Designing a minibinder for an HTH merR-type domain-containing protein from Actinomycetes

Target sequence: MQQIGEVATRVGLSLRTIRHWDELGLVTPSARSTGGFRLYTEDDVERLRFVKTLKPLDLGLDQIRALMAVIDGARADLDAGRPVGDDARDRLALYRTAAESRIEALHARIHGLELLSRELRALSEPRTGDADD

Starting binder sequence: SRFRRMLAQAREFLREEAAARDLSDPEALEAYRDIRRAFLRLLREVLEEEGGEEEEELLAEFAAEDDQ

Structure prediction before any mutation:
């Protein structure tokens, strides 16, 4: 198990963010040391990484918490040999759709930056040699 | 029906997103509308599989709510 300082370095999060997510119940450390310090397992670190990947979705914290709960329940059902229920499957489809919508928006931004980069290159390079003056 | 269940879930999702955002901010409003448009596309696909005339009316109502 690792303390919050090492974990923050590994996942690229501030100490304040990791503490805040614990306070909100998004990612709770699996244990505390005798001195009361947060102790994170490898699974806890992976949950921190997962929540970090959700930030670009620009969803509210309550929705992120709900998504985590739906995922945890679906995984537990599958691990127990039960099918994922219809309500959970349909909720997951909505989250997937929201994620895909954000992916499309990000691709549009990447395209815009590529156009800018191309224009900046053309302006900054004297390739055509109009200086043949 | 699956359509009606998913429509109710989409409305709940969007109510929570609207409550979590400052929709007077143009970027926050556009992000919210992007999600709504994506849900509209998904719901149309579900409707094509199992929908009837009443479900088409419900979808049209959902689509029109974007402007509020």
């Amino acid at each position: 198990m690792q303390q919050i300082g090492e974990v923050a370095t590994r996942v690229g999060l501030s100490l304040r963010t990791i503490r805040h997510w614990d306070e909100l119940g998004l990612v709770t450390p699996s244990a505390r040391s005798t001195g009361g310090f947060r102790l994170y397992t490898e699974d806890d670190v992976e949950r921190l990484r997962f929540v970090k990947t959700l930030k670009p979705l620009d969803l509210g914290l309550d929705q992120i918490r709900a998504l985590m709960a739906v995922i945890d329940g679906a995984r537990a059902d599958l691990d127990a040999g039960r099918p994922v229920g219809d309500d959970a499957r349909d909720r997951l489809a909505l989250y997937r759709t929201a994620a895909e919508s954000r992916i499309e928006a990000l691709h549009a931004r990447i395209h815009g930056l590529e156009l800018l980069s191309r224009e900046l290159r053309a302006l900054s390079e004297p390739r055509t040699g109009d200086a043949d003056d | 029906s699956r359509f009606r269940r998913m429509l109710a879930q989409a409305r709940e999702f969007l109510r929570e997103e609207a409550a979590a955002r400052d929709l007077s901010d143009p970027e926050a409003l556009e992000a919210y509308r992007d999600i709504r448009r994506a849900f509209l596309r998904l719901l149309r696909e579900v409707l094509e599989e199992e929908g009837g005339e009443e479900e088409e009316e419900l979808l049209a109502e959902f689509a029109a709510e974007d402007d509020q």

The structures and binding effects here are computed, not measured, and may be mistaken.

1. How would you describe the impact of R5M and M6Y, in the binder's first helix, on binding? Strongly negative, the prediction says. In the parent sequence, R5 forms a salt bridge with target D90, and M6 rests against the same aspartate. The variant cannot be placed reliably on the target, so its contacts are unknown. The lost charge, the bulkier ring or both could be responsible, and neither substitution is kept.

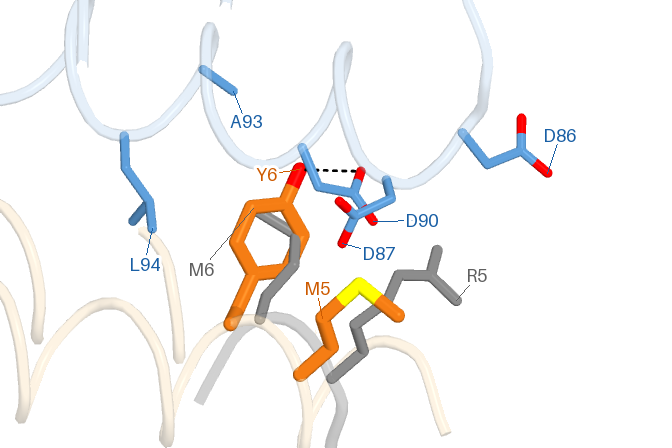
R5M and M6Y are shown with old side chains in gray, new ones in orange, and target residues, including D87, D90 and L94, in blue. Each close-up shows one of several predicted models, with close polar atoms joined by dashes; a bond that most other predictions lack is treated as absent in the text.

2. What does E17W, also in the first helix, do to affinity? It has no discernible predicted effect. Binder E17 lies against target L59 and Q63 and hydrogen-bonds to the G60 backbone, whereas tryptophan only grazes target D58 and Q63. New packing elsewhere, including binder I35 against target A98 and R102, may offset the loss. The parent sequence stays.

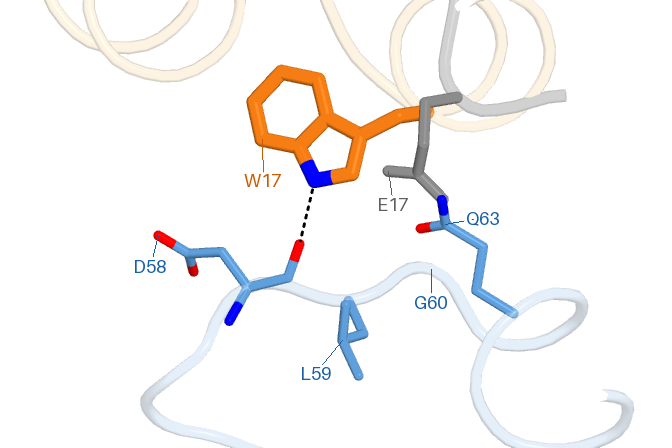
E17W is shown beside target D58, L59, G60 and Q63.

3. With E17W joined by A28K in the second helix, does the binder become less sticky? No, it is predicted to become stickier. Where alanine has no lasting contact, K28 forms a salt bridge with target D58, while binder R21 gives up its own. W17 now sits against D58 and hydrogen-bonds to the target's L57 backbone. Since E17W alone is neutral, the lysine appears to make the difference, perhaps partly by settling the tryptophan against this target loop. Both substitutions enter the parent sequence.

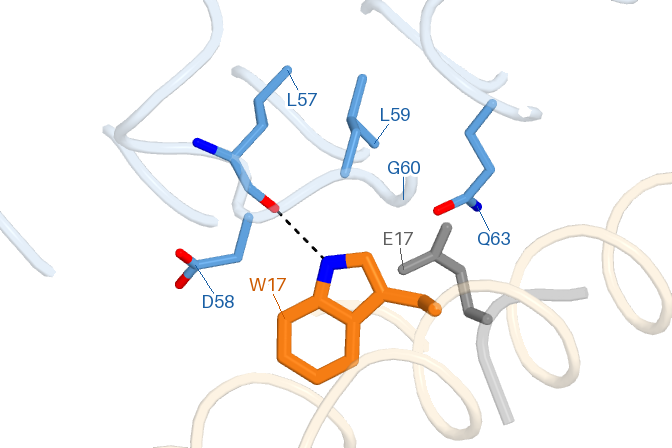
E17W is shown with target L57, D58, L59, G60 and Q63.

4. What impact does A31N, in the second helix, have on binding? A negligible one, as modelled. Alanine just brushes target R102, and asparagine hydrogen-bonds to it, but binder I35 loses touch with target A98. An exposed hydrogen bond often adds little because it replaces one with water. The substitution is left out.

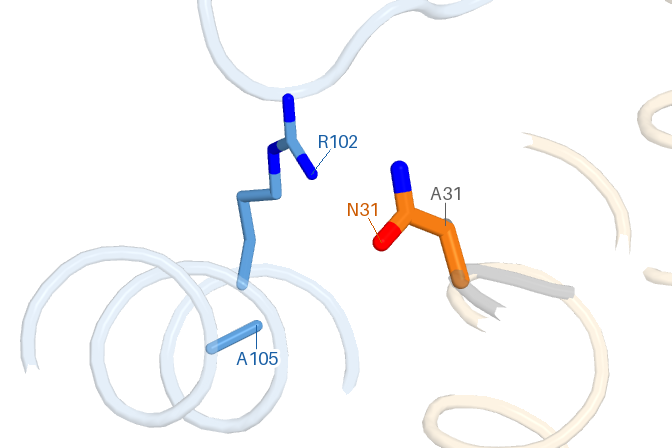
A31N is shown near target R102 and A105.

5. How does R21N, in the loop after the first helix, affect affinity? Predicted affinity increases greatly. Asparagine keeps arginine's hydrogen bond to the backbone of target D58 without leaning on that residue. Binder W17 gains its own bond to that backbone and nestles against target L59. The shorter side chain plausibly gives the tryptophan room to fit. R21N is carried forward.

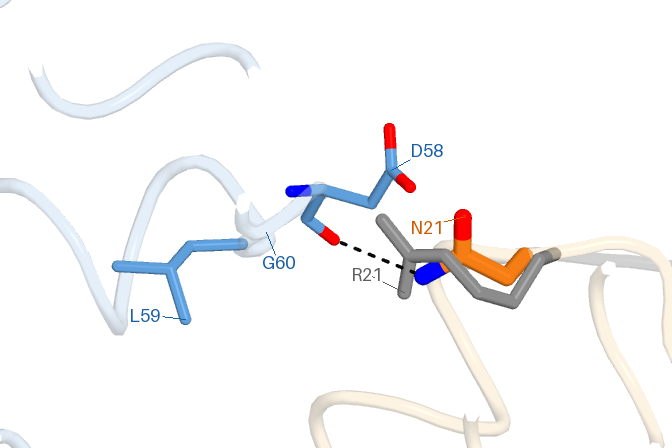
R21N is shown beside target D58, L59 and G60.

6. With F13S in the first helix and F39Y in the second, is the binder less sticky? Yes, far less, by prediction. Serine retains F13's backbone hydrogen bond to target Q63 but loses the ring's contacts with L59, Y95 and A98. Y39 still meets target L94, T97 and A98. The binder shifts, and its W17 loses part of its hold. The missing ring is the likelier cause, though this trial cannot separate the substitutions. Both are dropped.

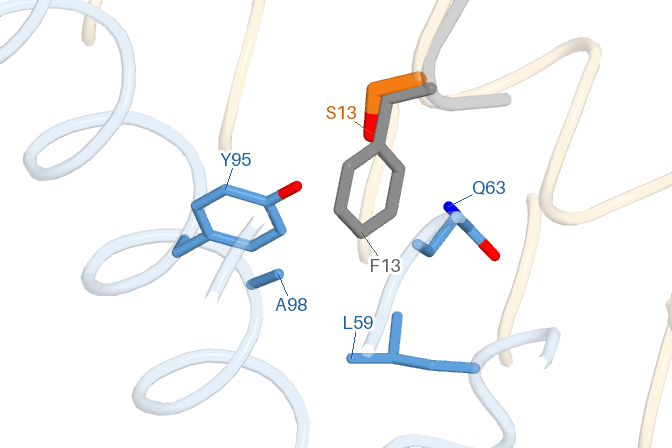
F13S is shown among target L59, Q63, Y95 and A98.

7. How would you describe the impact of F13S alone? The computed effect is strongly negative, and no dependable bound arrangement emerges. This substitution is therefore enough for a large loss, probably because a small polar serine cannot cover the hydrophobic patch of target L59, Y95 and A98. The parent sequence keeps F13.

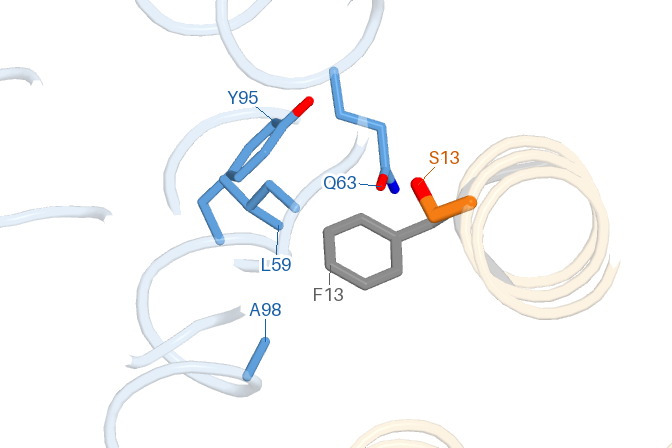
F13S is laid onto the earlier design's pose, beside target L59, Q63, Y95 and A98.

8. What happens to affinity with M6N and W17F, both in the first helix? It is expected to decrease. N6 touches target D90 as methionine does. F17 stays against target D58 but loses L59 and the hydrogen bonds to the L57 and D58 backbone. Phenylalanine lacks tryptophan's ring NH, which could explain the decline, although M6N may contribute. Neither is adopted.

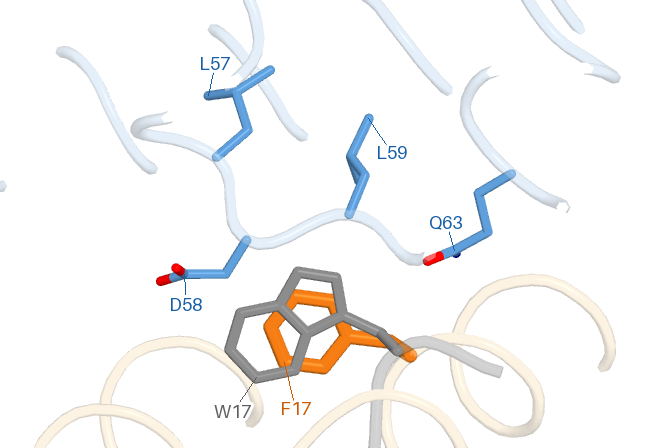
W17F is shown with target L57, D58, L59 and Q63.

9. Does D34N, in the second helix, make the binder less sticky? No, it is modelled as about equally sticky. Either residue hydrogen-bonds to target S101 through its own backbone, so the side chain's charge seems to matter little. The parent sequence is unchanged.

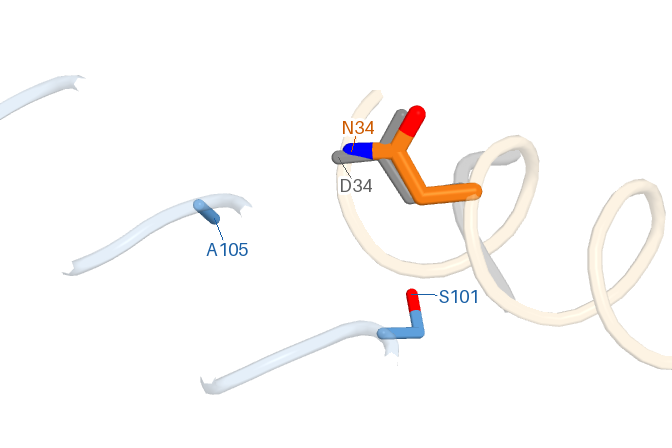
D34N is shown near target S101 and A105.

10. What is the impact of R2T in the first helix together with I35T in the second? Negligible, according to the prediction. R2's salt bridge and packing with target D90 dwindle to a faint touch, while T35 meets target A98 as isoleucine does. A new salt bridge between binder E12 and target R91 may compensate. The pair is set aside.

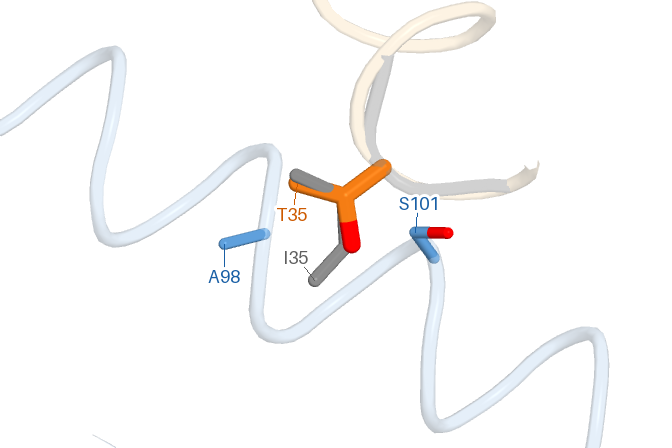
I35T is shown beside target A98 and S101.

11. How does affinity respond to E16T in the first helix? No clear change is predicted. Glutamate and threonine both lie against target Q63, which binder W17 now reaches too. That contact apparently needs no negative charge. E16T is not retained.

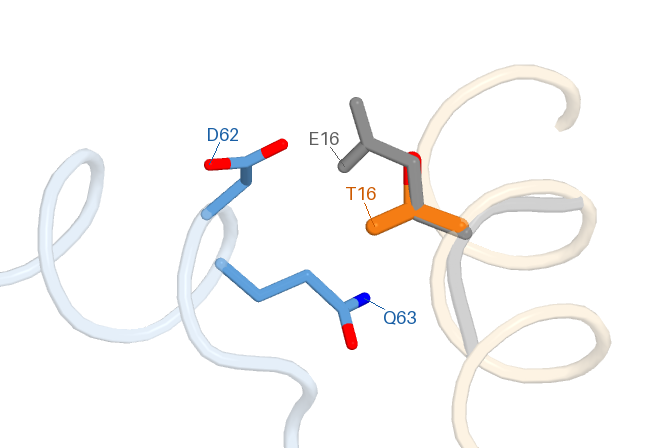
E16T is shown next to target D62 and Q63.

12. With A20F, at the end of the first helix, does the binder lose stickiness? No, computed stickiness is about the same. Alanine scarcely reaches target G60, whereas phenylalanine spreads over D58, L59 and G60. However, binder W17 loses its contact with L59, so the rings may be competing for one surface. The parent sequence keeps alanine.

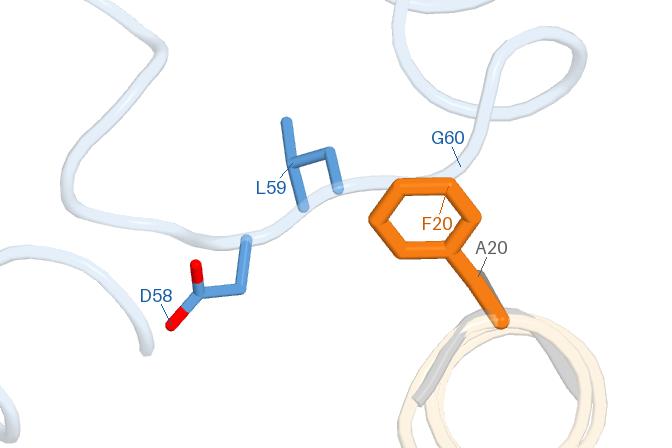
A20F is shown with target D58, L59 and G60.

13. How would you rate the impact of F39Y alone on binding? Negligible in the prediction. Tyrosine stays against target L94 and T97, trading contact with A98 for a hydrogen bond to the L94 backbone. Either aromatic ring seems to suit this stretch of target helix, which again points to F13S in trial 6. F39 stays.

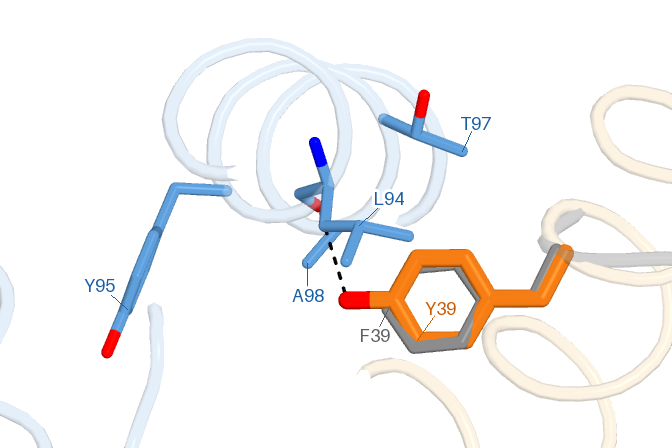
F39Y is shown beside target L94, Y95, T97 and A98.

14. What do W17F in the first helix and K28A in the second do to affinity? Predicted affinity falls sharply. F17 still touches target D58 but loses L59 and the bonds to the loop's backbone, and A28 cannot form lysine's salt bridge with D58. The drop exceeds that in trial 8, which also contains W17F. This suggests that K28 matters, though M6N in that trial clouds the comparison. Both substitutions are discarded.

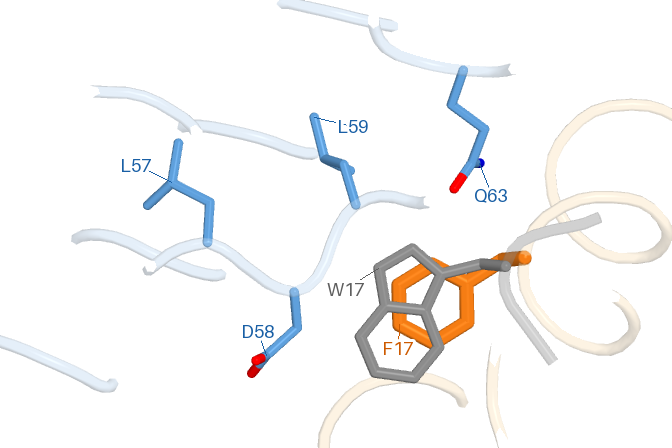
W17F is shown near target L57, D58, L59 and Q63.

15. With Q9M and E16D, both in the first helix, is the binder less sticky? No, it is expected to be stickier. Q9 rests only against target R91, while M9 extends across D90, R91 and L94. D16 keeps the contact with target Q63. Salt bridges also form from binder R5 to target D87 and D90, and from binder E12 to target R91. Flexible, nonpolar methionine may suit the leucine and the carbon stems of its charged neighbours, but neither substitution is tested alone. Both join the parent sequence.

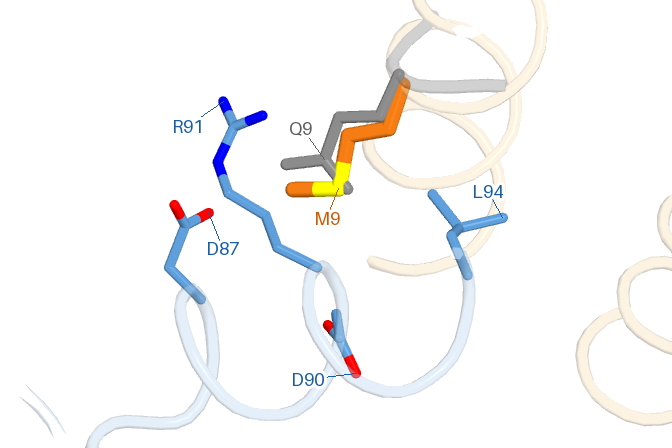
Q9M is shown among target D87, D90, R91 and L94.

16. What impact do M9H and W17D, both in the first helix, have on binding? A strongly negative one, as modelled. H9 keeps target R91 and L94 and hydrogen-bonds to D87, but leaves D90. D17 forms a salt bridge with target R102 in place of all the tryptophan's loop contacts. The salt bridges from binder R5, E12 and R41 to target D90, R91 and E104, respectively, disappear. Releasing the loop is a plausible cause, though histidine may share the blame. Neither is kept.

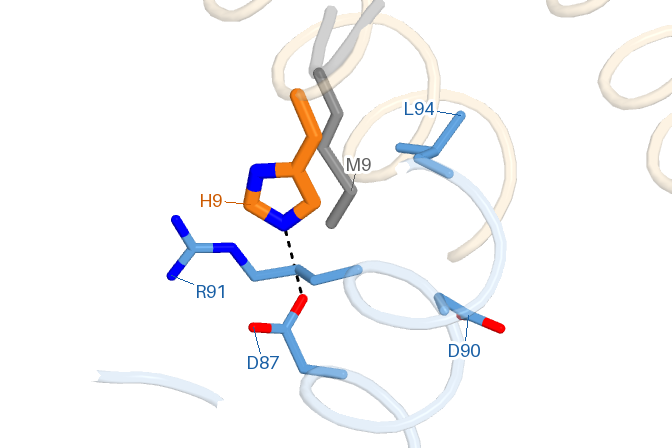
M9H is shown with target D87, D90, R91 and L94.

The best design overall comes from trial 15. It carries Q9M, E16D, E17W, R21N and A28K, has a confidently modelled interface, and is predicted to bind far better than the start.

Its sequence is: SRFRRMLAMAREFLRDWAAANDLSDPEKLEAYRDIRRAFLRLLREVLEEEGGEEEEELLAEFAAEDDQ

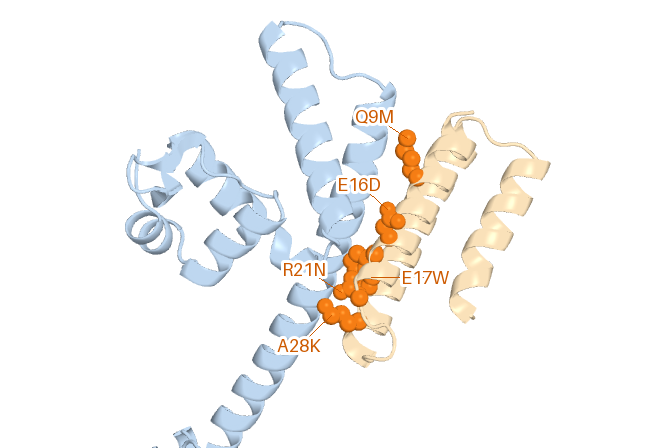
The final complex is shown with the target in pale blue, the binder in pale orange, and side chains that differ from the start as orange spheres.

What does this target want from a binder? At the target's L57 to L59 loop, the predictions favor a large ring that can donate a hydrogen bond at binder position 17 (tryptophan), a short polar residue at 21 (asparagine) and a positive charge at 28 (lysine) facing target D58. They also favor binder F13 over the hydrophobic patch of target L59, Y95 and A98. Along the target helix, phenylalanine or tyrosine serves at binder position 39, and methionine at 9, tested together with D16, is favored, with binder R5 and E12 forming salt bridges nearby.

The predictions argue against serine at binder position 13, against R5M with M6Y, and against every tested pair that replaces W17. The substitutions tried at 2, 20, 31, 34 and 35 make little difference, so an added contact is not in itself a predicted gain.